The target was the small subunit of exodeoxyribonuclease 7 from Ignavibacteria: MTKVKSTKSFEEKLKRLEQISELLESGDVQLEESISLFEEGIKLSKECLAILENAELKITKLKKEVSNKSNYEGDDE

The starting binder was an antibody Fv: VH: QVQLVQSGAEVKKPGSSVKVSCKASGYTNNGYFINWVRQAPGQGLEWMGEIYLSIGFTYYNEKFKAKATITADKSTSTAYMELSSLRSEDTAVYYCARVEYDFDDLKEYWGQGTTVTVSS VL: DIQMTQSPSSLSASVGDRVTITCRASQDVLDELNWYQQKPGKAPKLLIYYADTLHSGVPSRFSGSGSGTDFTFTISSLQPEDIATYFCQQSYKPPLTFGGGTKVEIK

The two are predicted to dock like this:
């Protein structure tokens, strides 16, 4: 199994999570390594959740900006 | 610019407790962590634990699990760390740090630090 | 716990010199290695994350390299404002752990 070398980007975090899942499902790893992989997976999952929550907030702000411009144009009178 | 403001310095007697606050000014982002880091006088940095503020999920350095309790109040964007059963070796500056993850980026901001002095 | 061994513990160099600091992890941390600057009485400041990526607003004279267990931090041309203590820190596996620091002074 080729290890992911970087987990900087969202896509790399997801790729590493997939790799971790495959390793844990294979049954080829010792208990101590399995615990370490699980801990890494939880960490990556929390980072991904944080990224998605930030993206949700940005989308909400953009929707408000578009709505405000619409209201402004329609309410100039 | 995001700024974290921590509560003021504390002088405490052994056996007492202290609660340090860490507030982000005017910011409502939910997708970030608050990390707590301590620095004893003239020493290096030690990570104490973290909280994911939006849901209050905590993870502790085992070294500090019996000493520290990390909490948050989402309505005020404030994280807290309570230190119990204070001893002289708990004398240190305690920092909070905010970590924000984005798709391809990371931003990190630090509070000014809170000095806790434990002396008889 | 992943131990971080930083070298040297202190150094003294002239303005304009190239400064190099090393950091070794006790186990593979991939590229999840950060570098911090701390001036006396101030909070640490993140300079580099994921081994080689400059944090926003950090001057380009700072750089990092490495992966796995061996990492290097470089100041290409030391400036007077770079007097500080520098720390590496792994973020791969909790507990997050810091190196012992390198105090950088001007001759």
């Amino acid at each position: 199994m080729t290890k992911v070398k970087s987990t900087k980007s969202f896509e790399e975090k997801l790729k590493r999570l997939e790799q971790i899942s495959e390793l844990l499902e294979s049954g080829d790893v010792q208990l101590e390594e399995s615990i370490s992989l699980f801990e890494e997976g939880i960490k990556l999952s929390k980072e991904c959740l944080a990224i998605l929550e930030n993206a949700e907030l940005k989308i909400t702000k953009l929707k408000k900006e578009v709505s405000n411009k619409s209201n402004y144009e329609g309410d100039d009178e | 610019q995001v700024q974290l403001v921590q509560s003021g310095a504390e002088v405490k007697k052994p056996g007492s407790s202290v609660k340090v606050s860490c507030k982000a000014s005017g910011y409502t982002n939910n997708g970030y962590f608050i990390n707590w880091v301590r620095q004893a006088p003239g020493q290096g940095l030690e990570w104490m634990g973290e909280i994911y503020l939006s849901i209050g999920f905590t993870y502790y350095n085992e070294k500090f699990k019996a000493k520290a309790t990390i909490t948050a109040d989402k309505s005020t964007s404030t994280a807290y760390m309570e230190l119990s059963s204070l001893r002289s070796e708990d004398t240190a500056v305690y920092y909070c740090a905010r970590v924000e993850y984005d798709f391809d980026d990371l931003k990190e901001y630090w509070g000014q630090g809170t000095t806790v002095t434990v002396s008889s | 716990d992943i131990q971080m061994t930083q070298s040297p513990s202190s150094l003294s160099a002239s303005v304009g010199d190239r400064v190099t600091i090393t950091c070794r992890a006790s186990q593979d941390v991939l590229d999840e290695l950060n570098w911090y600057q701390q001036k006396p009485g101030k909070a640490p400041k993140l300079l580099i994350y994921y081994a080689d990526t400059l944090h926003s607003g950090v001057p380009s004279r700072f750089s990092g390299s490495g992966s796995g267990t061996d990492f290097t931090f470089t100041i290409s041309s030391l400036q007077p404002e770079d007097i500080a203590t520098y720390f590496c820190q792994q973020s791969y596996k909790p507990p997050l752990t810091f190196g012992g620091g390198t105090k950088v002074e001007i001759k």

The site comprised a helical surface, including Phe10, Lys13, Arg16 and much of the stretch from Ser36 to Lys58, together with the loop from Val4 to Ser9. Binder residues are marked HC (heavy chain) or LC (light chain) and numbered sequentially along each chain, not by an antibody scheme; unmarked residues belong to the target. All structures and binding outcomes were predicted, with no affinity measurements behind them. Each trial modified the parent, the best design up to that point.

The first trial changed HC Phe33, which lay against Lys46, to Ser, and HC Tyr59, which grazed Glu39 and Lys46, to Lys. Computed binding was essentially unchanged. The serine made no lasting contact, but HC Tyr52 now met Lys46, perhaps compensating for the missing ring.

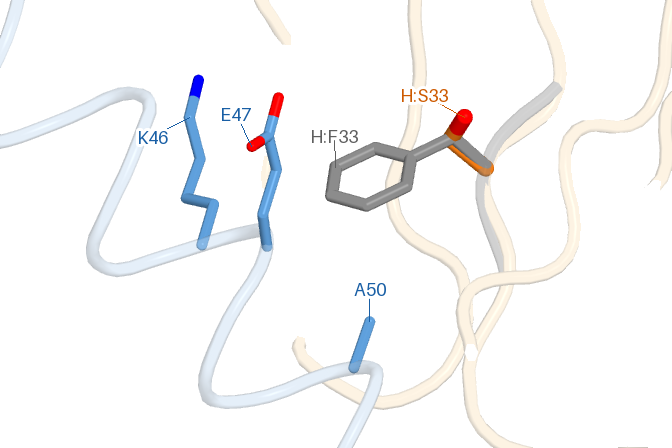
HC Phe33 to Ser beside Lys46, Glu47 and Ala50, with the old side chain gray, the new one orange and target residues blue. In every panel, a dashed line is a polar contact in that particular model; the description keeps to bonds found in a majority of the models.

Trial 2 substituted HC Phe103 to Tyr in CDR-H3. The phenylalanine nestled against Phe10, Ile51 and Ala55 and shared a backbone hydrogen bond with Phe10. The substitution was predicted to be tolerated. Tyrosine kept that bond and exchanged Ile51 and Ala55 for a hydrogen bond to Glu11, apparently an even trade.

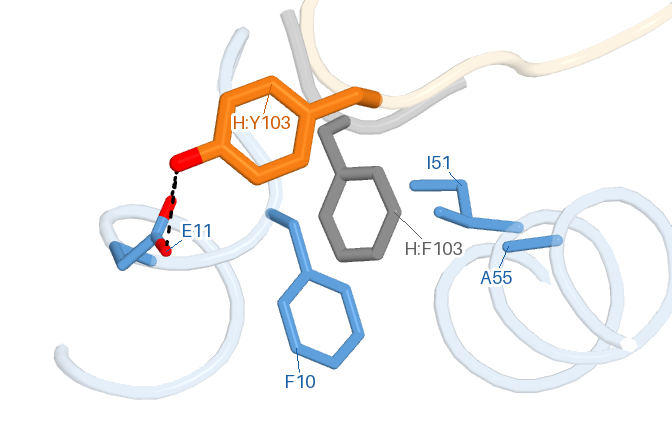
HC Phe103 to Tyr with Phe10, Glu11, Ile51 and Ala55.

Trial 3 combined HC Phe103 to Glu with LC Tyr50 to Phe. The tyrosine had rested on Thr7 and Lys8, hydrogen-bonding to Lys13 and the Thr7 backbone. The pair was predicted to be severely damaging, and the complex could not be modelled reliably. A charge in a hydrophobic patch and the loss of a bonding hydroxyl were both plausible causes.

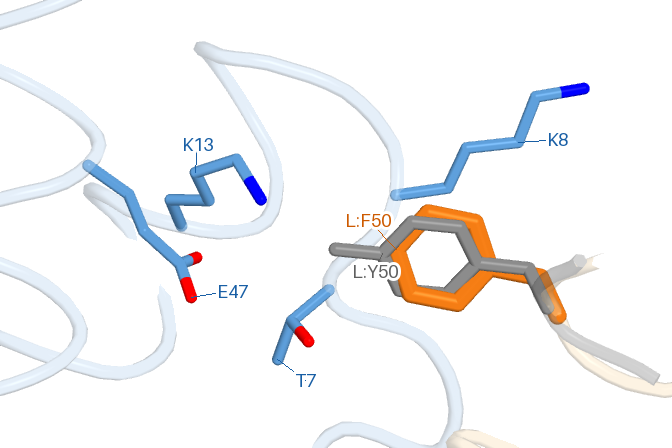
LC Tyr50 to Phe, overlaid on the parent's pose, with Thr7, Lys8, Lys13 and Glu47.

In trial 4, LC Leu30 to Tyr altered a marginal contact with the target's N-terminal loop, and LC Asp31 to Met replaced a hydrogen-bonding partner of Ser6. The calculation had no clear preference. Methionine leaned on Val4 instead, possibly offsetting the lost bond, while the tyrosine stayed peripheral.

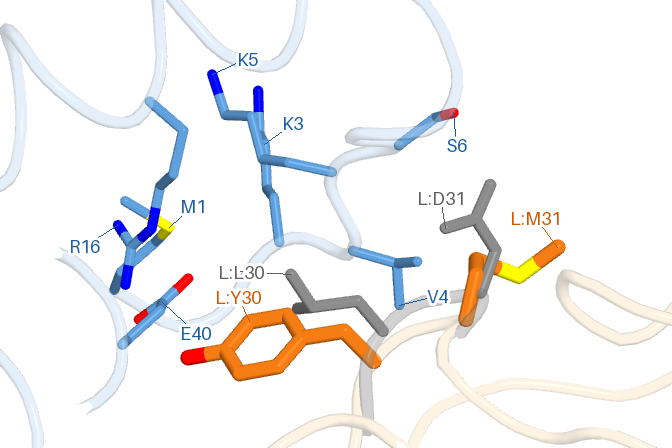
LC Leu30 to Tyr and LC Asp31 to Met near Val4, Lys5, Ser6 and Arg16.

Trial 5 changed LC Lys93, which only brushed Ser36 and Glu39, to Leu. Computed binding went up, and this design became the parent. Leucine lay against Glu39 and Glu40, HC Tyr59 bonded to Glu39, and the backbones of LC Ser91 and LC Tyr92 bonded to Lys43. Removing a poorly engaged lysine may have let CDR-L3 settle, quite apart from anything leucine added.

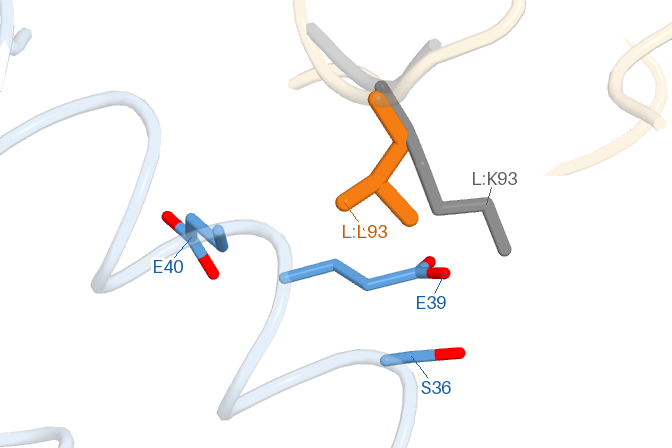
LC Lys93 to Leu beside Ser36, Glu39 and Glu40.

Trial 6 paired HC Asn29 to Gln with HC Asn30 to His; the former had hydrogen-bonded to Asn54, and the latter had scarcely reached Glu53. The variant was level with the parent by the score. Glutamine lost hold of the target while histidine met Glu53, suggesting that this edge was adaptable.

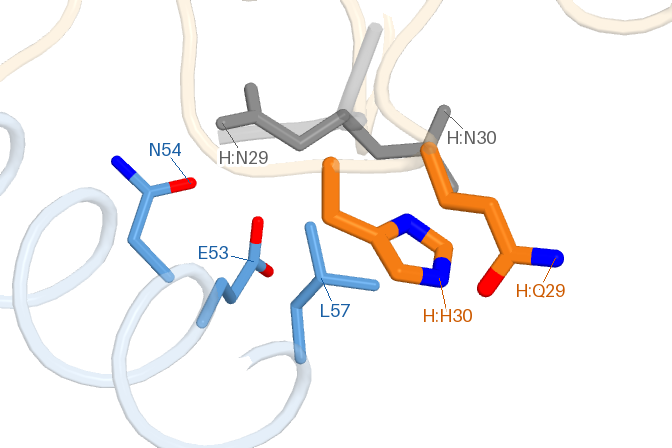
HC Asn29 to Gln and HC Asn30 to His near Glu53, Asn54 and Leu57.

Trial 7 tested LC Tyr92 to Trp. The tyrosine lay against Glu40 and hydrogen-bonded to it, while its backbone bonded to Lys43. This substitution was predicted to diminish binding. Tryptophan still touched Glu40 but made neither bond, perhaps because its larger ring fitted poorly.

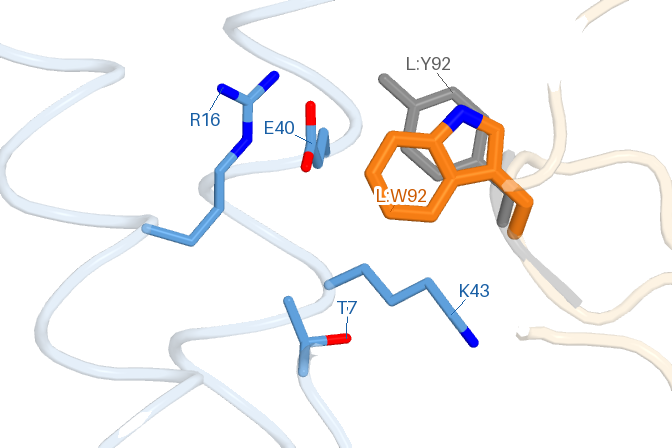
LC Tyr92 to Trp among Thr7, Arg16, Glu40 and Lys43.

Trial 8 made HC Phe33 to Leu, at a contact with Lys46 and Glu47, and HC Tyr101 to Trp. The tyrosine had covered Glu47 and Ile51, bonding to Glu47 and, through its backbone, to Asn54. Computed binding held steady. Leucine hardly reached Lys46, but tryptophan retained the packing and backbone bond, so the hydroxyl seemed dispensable.

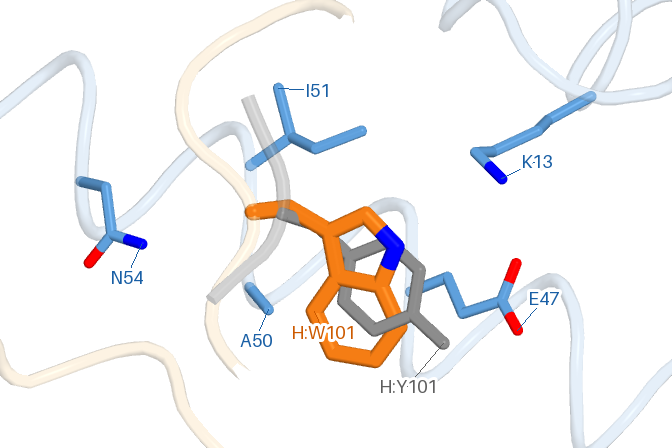
HC Tyr101 to Trp with Glu47, Ala50, Ile51 and Asn54.

In trial 9, HC Thr28 to Val changed a faint contact with Leu57, and LC Tyr50 to Arg replaced the ring bridging Thr7, Lys8 and Lys13. The calculation strongly disfavored the pair. Valine made no stable contact; arginine lost the tyrosine's hydrogen bonds and put positive charge near Lys13. HC Phe103 also lost its backbone bond to Phe10. The arginine was the likelier cause, although it was not tested alone.

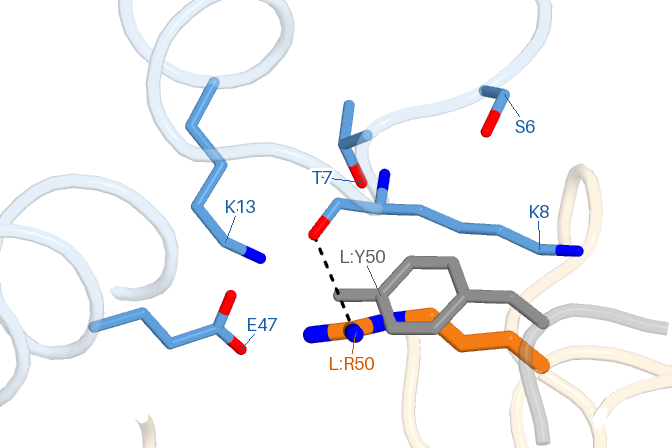
LC Tyr50 to Arg beside Thr7, Lys8 and Lys13.

Trial 10 joined HC Gly31 to Ser with HC Ile55 to Arg. The glycine backbone had bonded to Asn54, whereas the isoleucine had no persistent partner. Together they were predicted to boost binding, and both were carried forward. Serine kept the backbone bond and fitted against Glu53 and Asn54, while arginine lay along Leu49 and formed a salt bridge with Glu53. These gains evidently outweighed losses that included the salt bridge from HC Glu50 to Lys46, though the credit could not be divided.

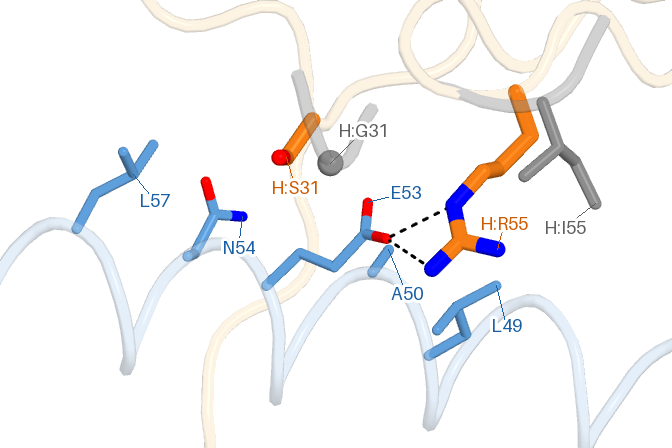
HC Gly31 to Ser and HC Ile55 to Arg with Leu49, Glu53 and Asn54.

Trial 11 substituted HC Tyr101 to Arg, over Glu47 and Ile51, and LC Tyr92 to Asn, at Glu40 and Lys43. The pair was predicted to be neutral. Arginine formed a salt bridge with Glu47 but left Ile51 and approached the like-charged Lys13, effects that may have cancelled. Asparagine kept only the backbone bond to Lys43.

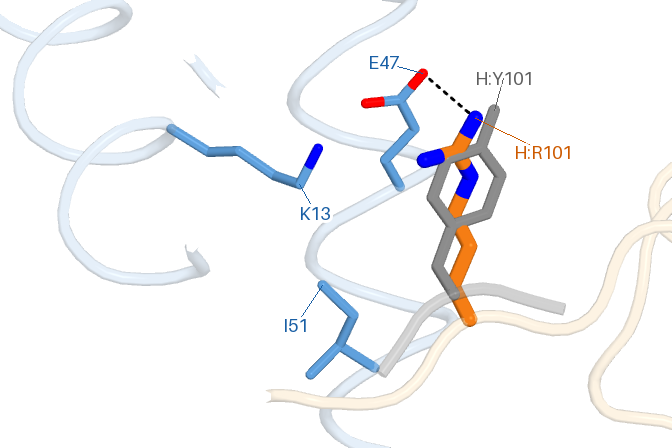
HC Tyr101 to Arg among Lys13, Glu47 and Ile51.

LC Asp31 to Ser, in trial 12, replaced the side chain bonded to Ser6. Computed binding barely moved. Serine bonded to the Lys5 backbone instead, implying that the loop offered alternative partners.

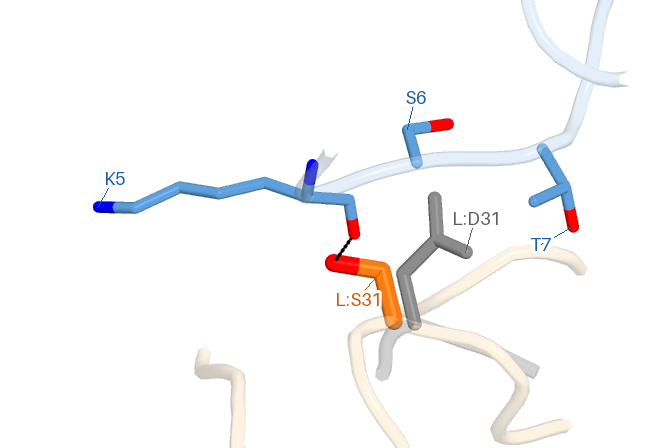
LC Asp31 to Ser beside Lys5, Ser6 and Thr7.

Trial 13 combined HC Tyr101 to Trp with LC Tyr92 to Phe, removing the hydroxyls that bonded to Glu47 and Glu40, respectively. Both were predicted to be tolerated in combination. The new rings preserved the packing, and tryptophan also reached Ala50. HC Phe103 lost contact with Phe10 and Ile51, but HC Asp104 engaged Ser9 and the Phe10 backbone, possibly making up the difference.

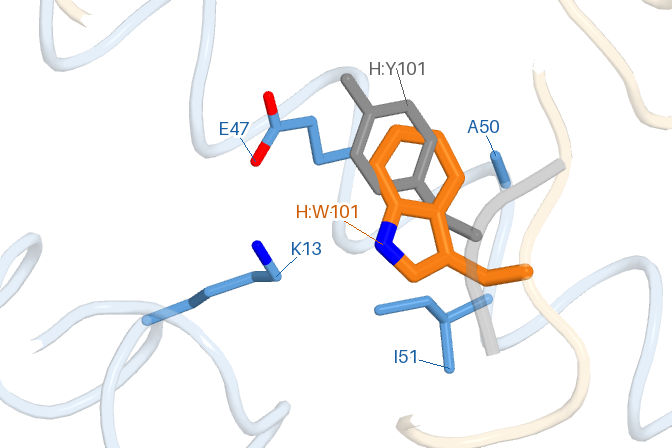
HC Tyr101 to Trp near Glu47, Ala50 and Ile51.

Trial 14 changed LC Tyr92, at Glu40 and Lys43, to His, and LC Leu93, against Glu39 and Glu40, to Ser. The result was neither superior nor inferior by the score. Histidine maintained the packing and hydrogen bond with Glu40, while serine only skimmed the helix. New contacts nearby, including LC Leu30 with Arg16, may have made the leucine's packing unnecessary.

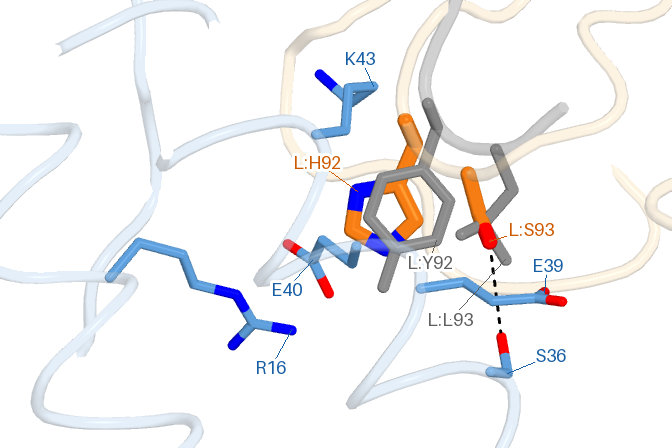
LC Tyr92 to His and LC Leu93 to Ser with Arg16, Glu39, Glu40 and Lys43.

Trial 15 made HC Tyr59 to Gln and HC Asp104 to Ser. The tyrosine had lightly touched Glu39 and Lys46, and the aspartate Lys8 and Ser9. Computed binding stayed about the same. Both replacements remained on the fringe, where there was probably little to lose.

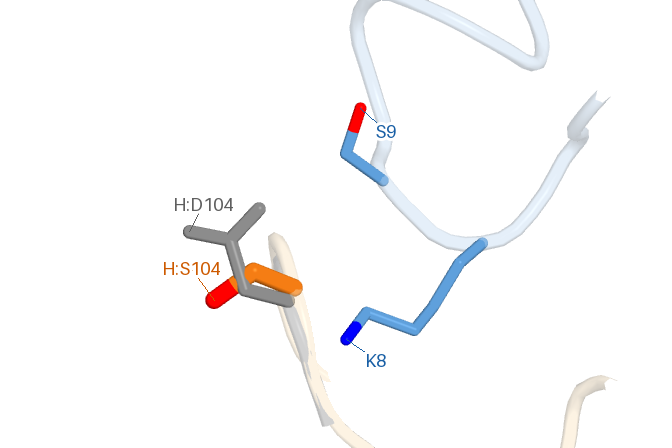
HC Asp104 to Ser beside Lys8 and Ser9.

Trial 16 paired LC Tyr92 to His, again at Glu40 and Lys43, with LC Pro94 to Tyr, where proline had just grazed Glu39. The combination was predicted to be advantageous and was retained. Histidine rested on Glu40 and the new tyrosine on Lys43. HC Glu50 regained its salt bridge with Lys46, although LC Glu32 lost its own with Lys43. An aromatic ring against the lysine's aliphatic stem was a plausible source of the gain, but that substitution was never isolated.

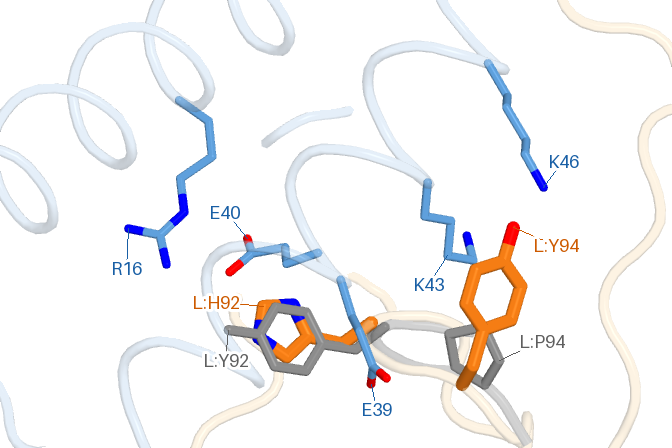
LC Tyr92 to His and LC Pro94 to Tyr with Glu39, Glu40, Lys43 and Lys46.

This design was the best overall, with a confidently modelled interface and computed binding far above that of the start. It carried HC Gly31 to Ser, HC Ile55 to Arg, LC Tyr92 to His, LC Lys93 to Leu and LC Pro94 to Tyr.

Its sequence was: VH: QVQLVQSGAEVKKPGSSVKVSCKASGYTNNSYFINWVRQAPGQGLEWMGEIYLSRGFTYYNEKFKAKATITADKSTSTAYMELSSLRSEDTAVYYCARVEYDFDDLKEYWGQGTTVTVSS VL: DIQMTQSPSSLSASVGDRVTITCRASQDVLDELNWYQQKPGKAPKLLIYYADTLHSGVPSRFSGSGSGTDFTFTISSLQPEDIATYFCQQSHLYPLTFGGGTKVEIK

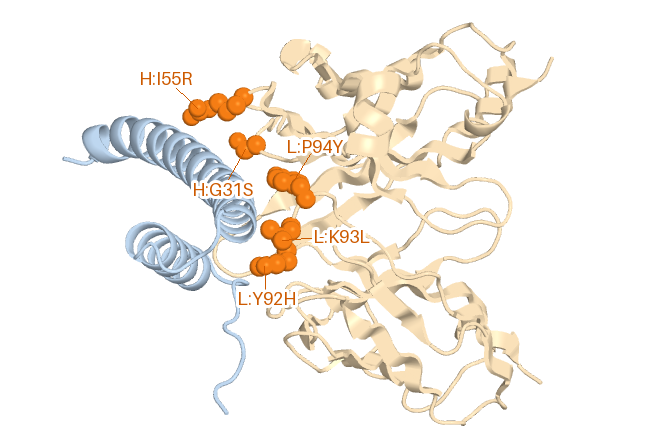
The final complex, with the target pale blue, the binder pale orange and the side chains that differ from the start as orange spheres.

Overall, the predictions favored keeping an aromatic residue at HC 103 by Phe10, Ile51 and Ala55, and tyrosine at LC 50 against Thr7, Lys8 and Lys13. HC 101 accepted a large side chain over Glu47. Improvements came where loosely engaged positions met the helix: HC Ser31 with HC Arg55 around Glu53, uncharged leucine at LC 93 by Glu40, and LC His92 with LC Tyr94 over Glu40 and Lys43. HC 33, HC 59 and LC 31 were permissive. The calculations argued against tryptophan at LC 92 and, on the evidence of paired substitutions only, against an acid at HC 103 or replacing LC Tyr50, particularly with a positive charge beside Lys13.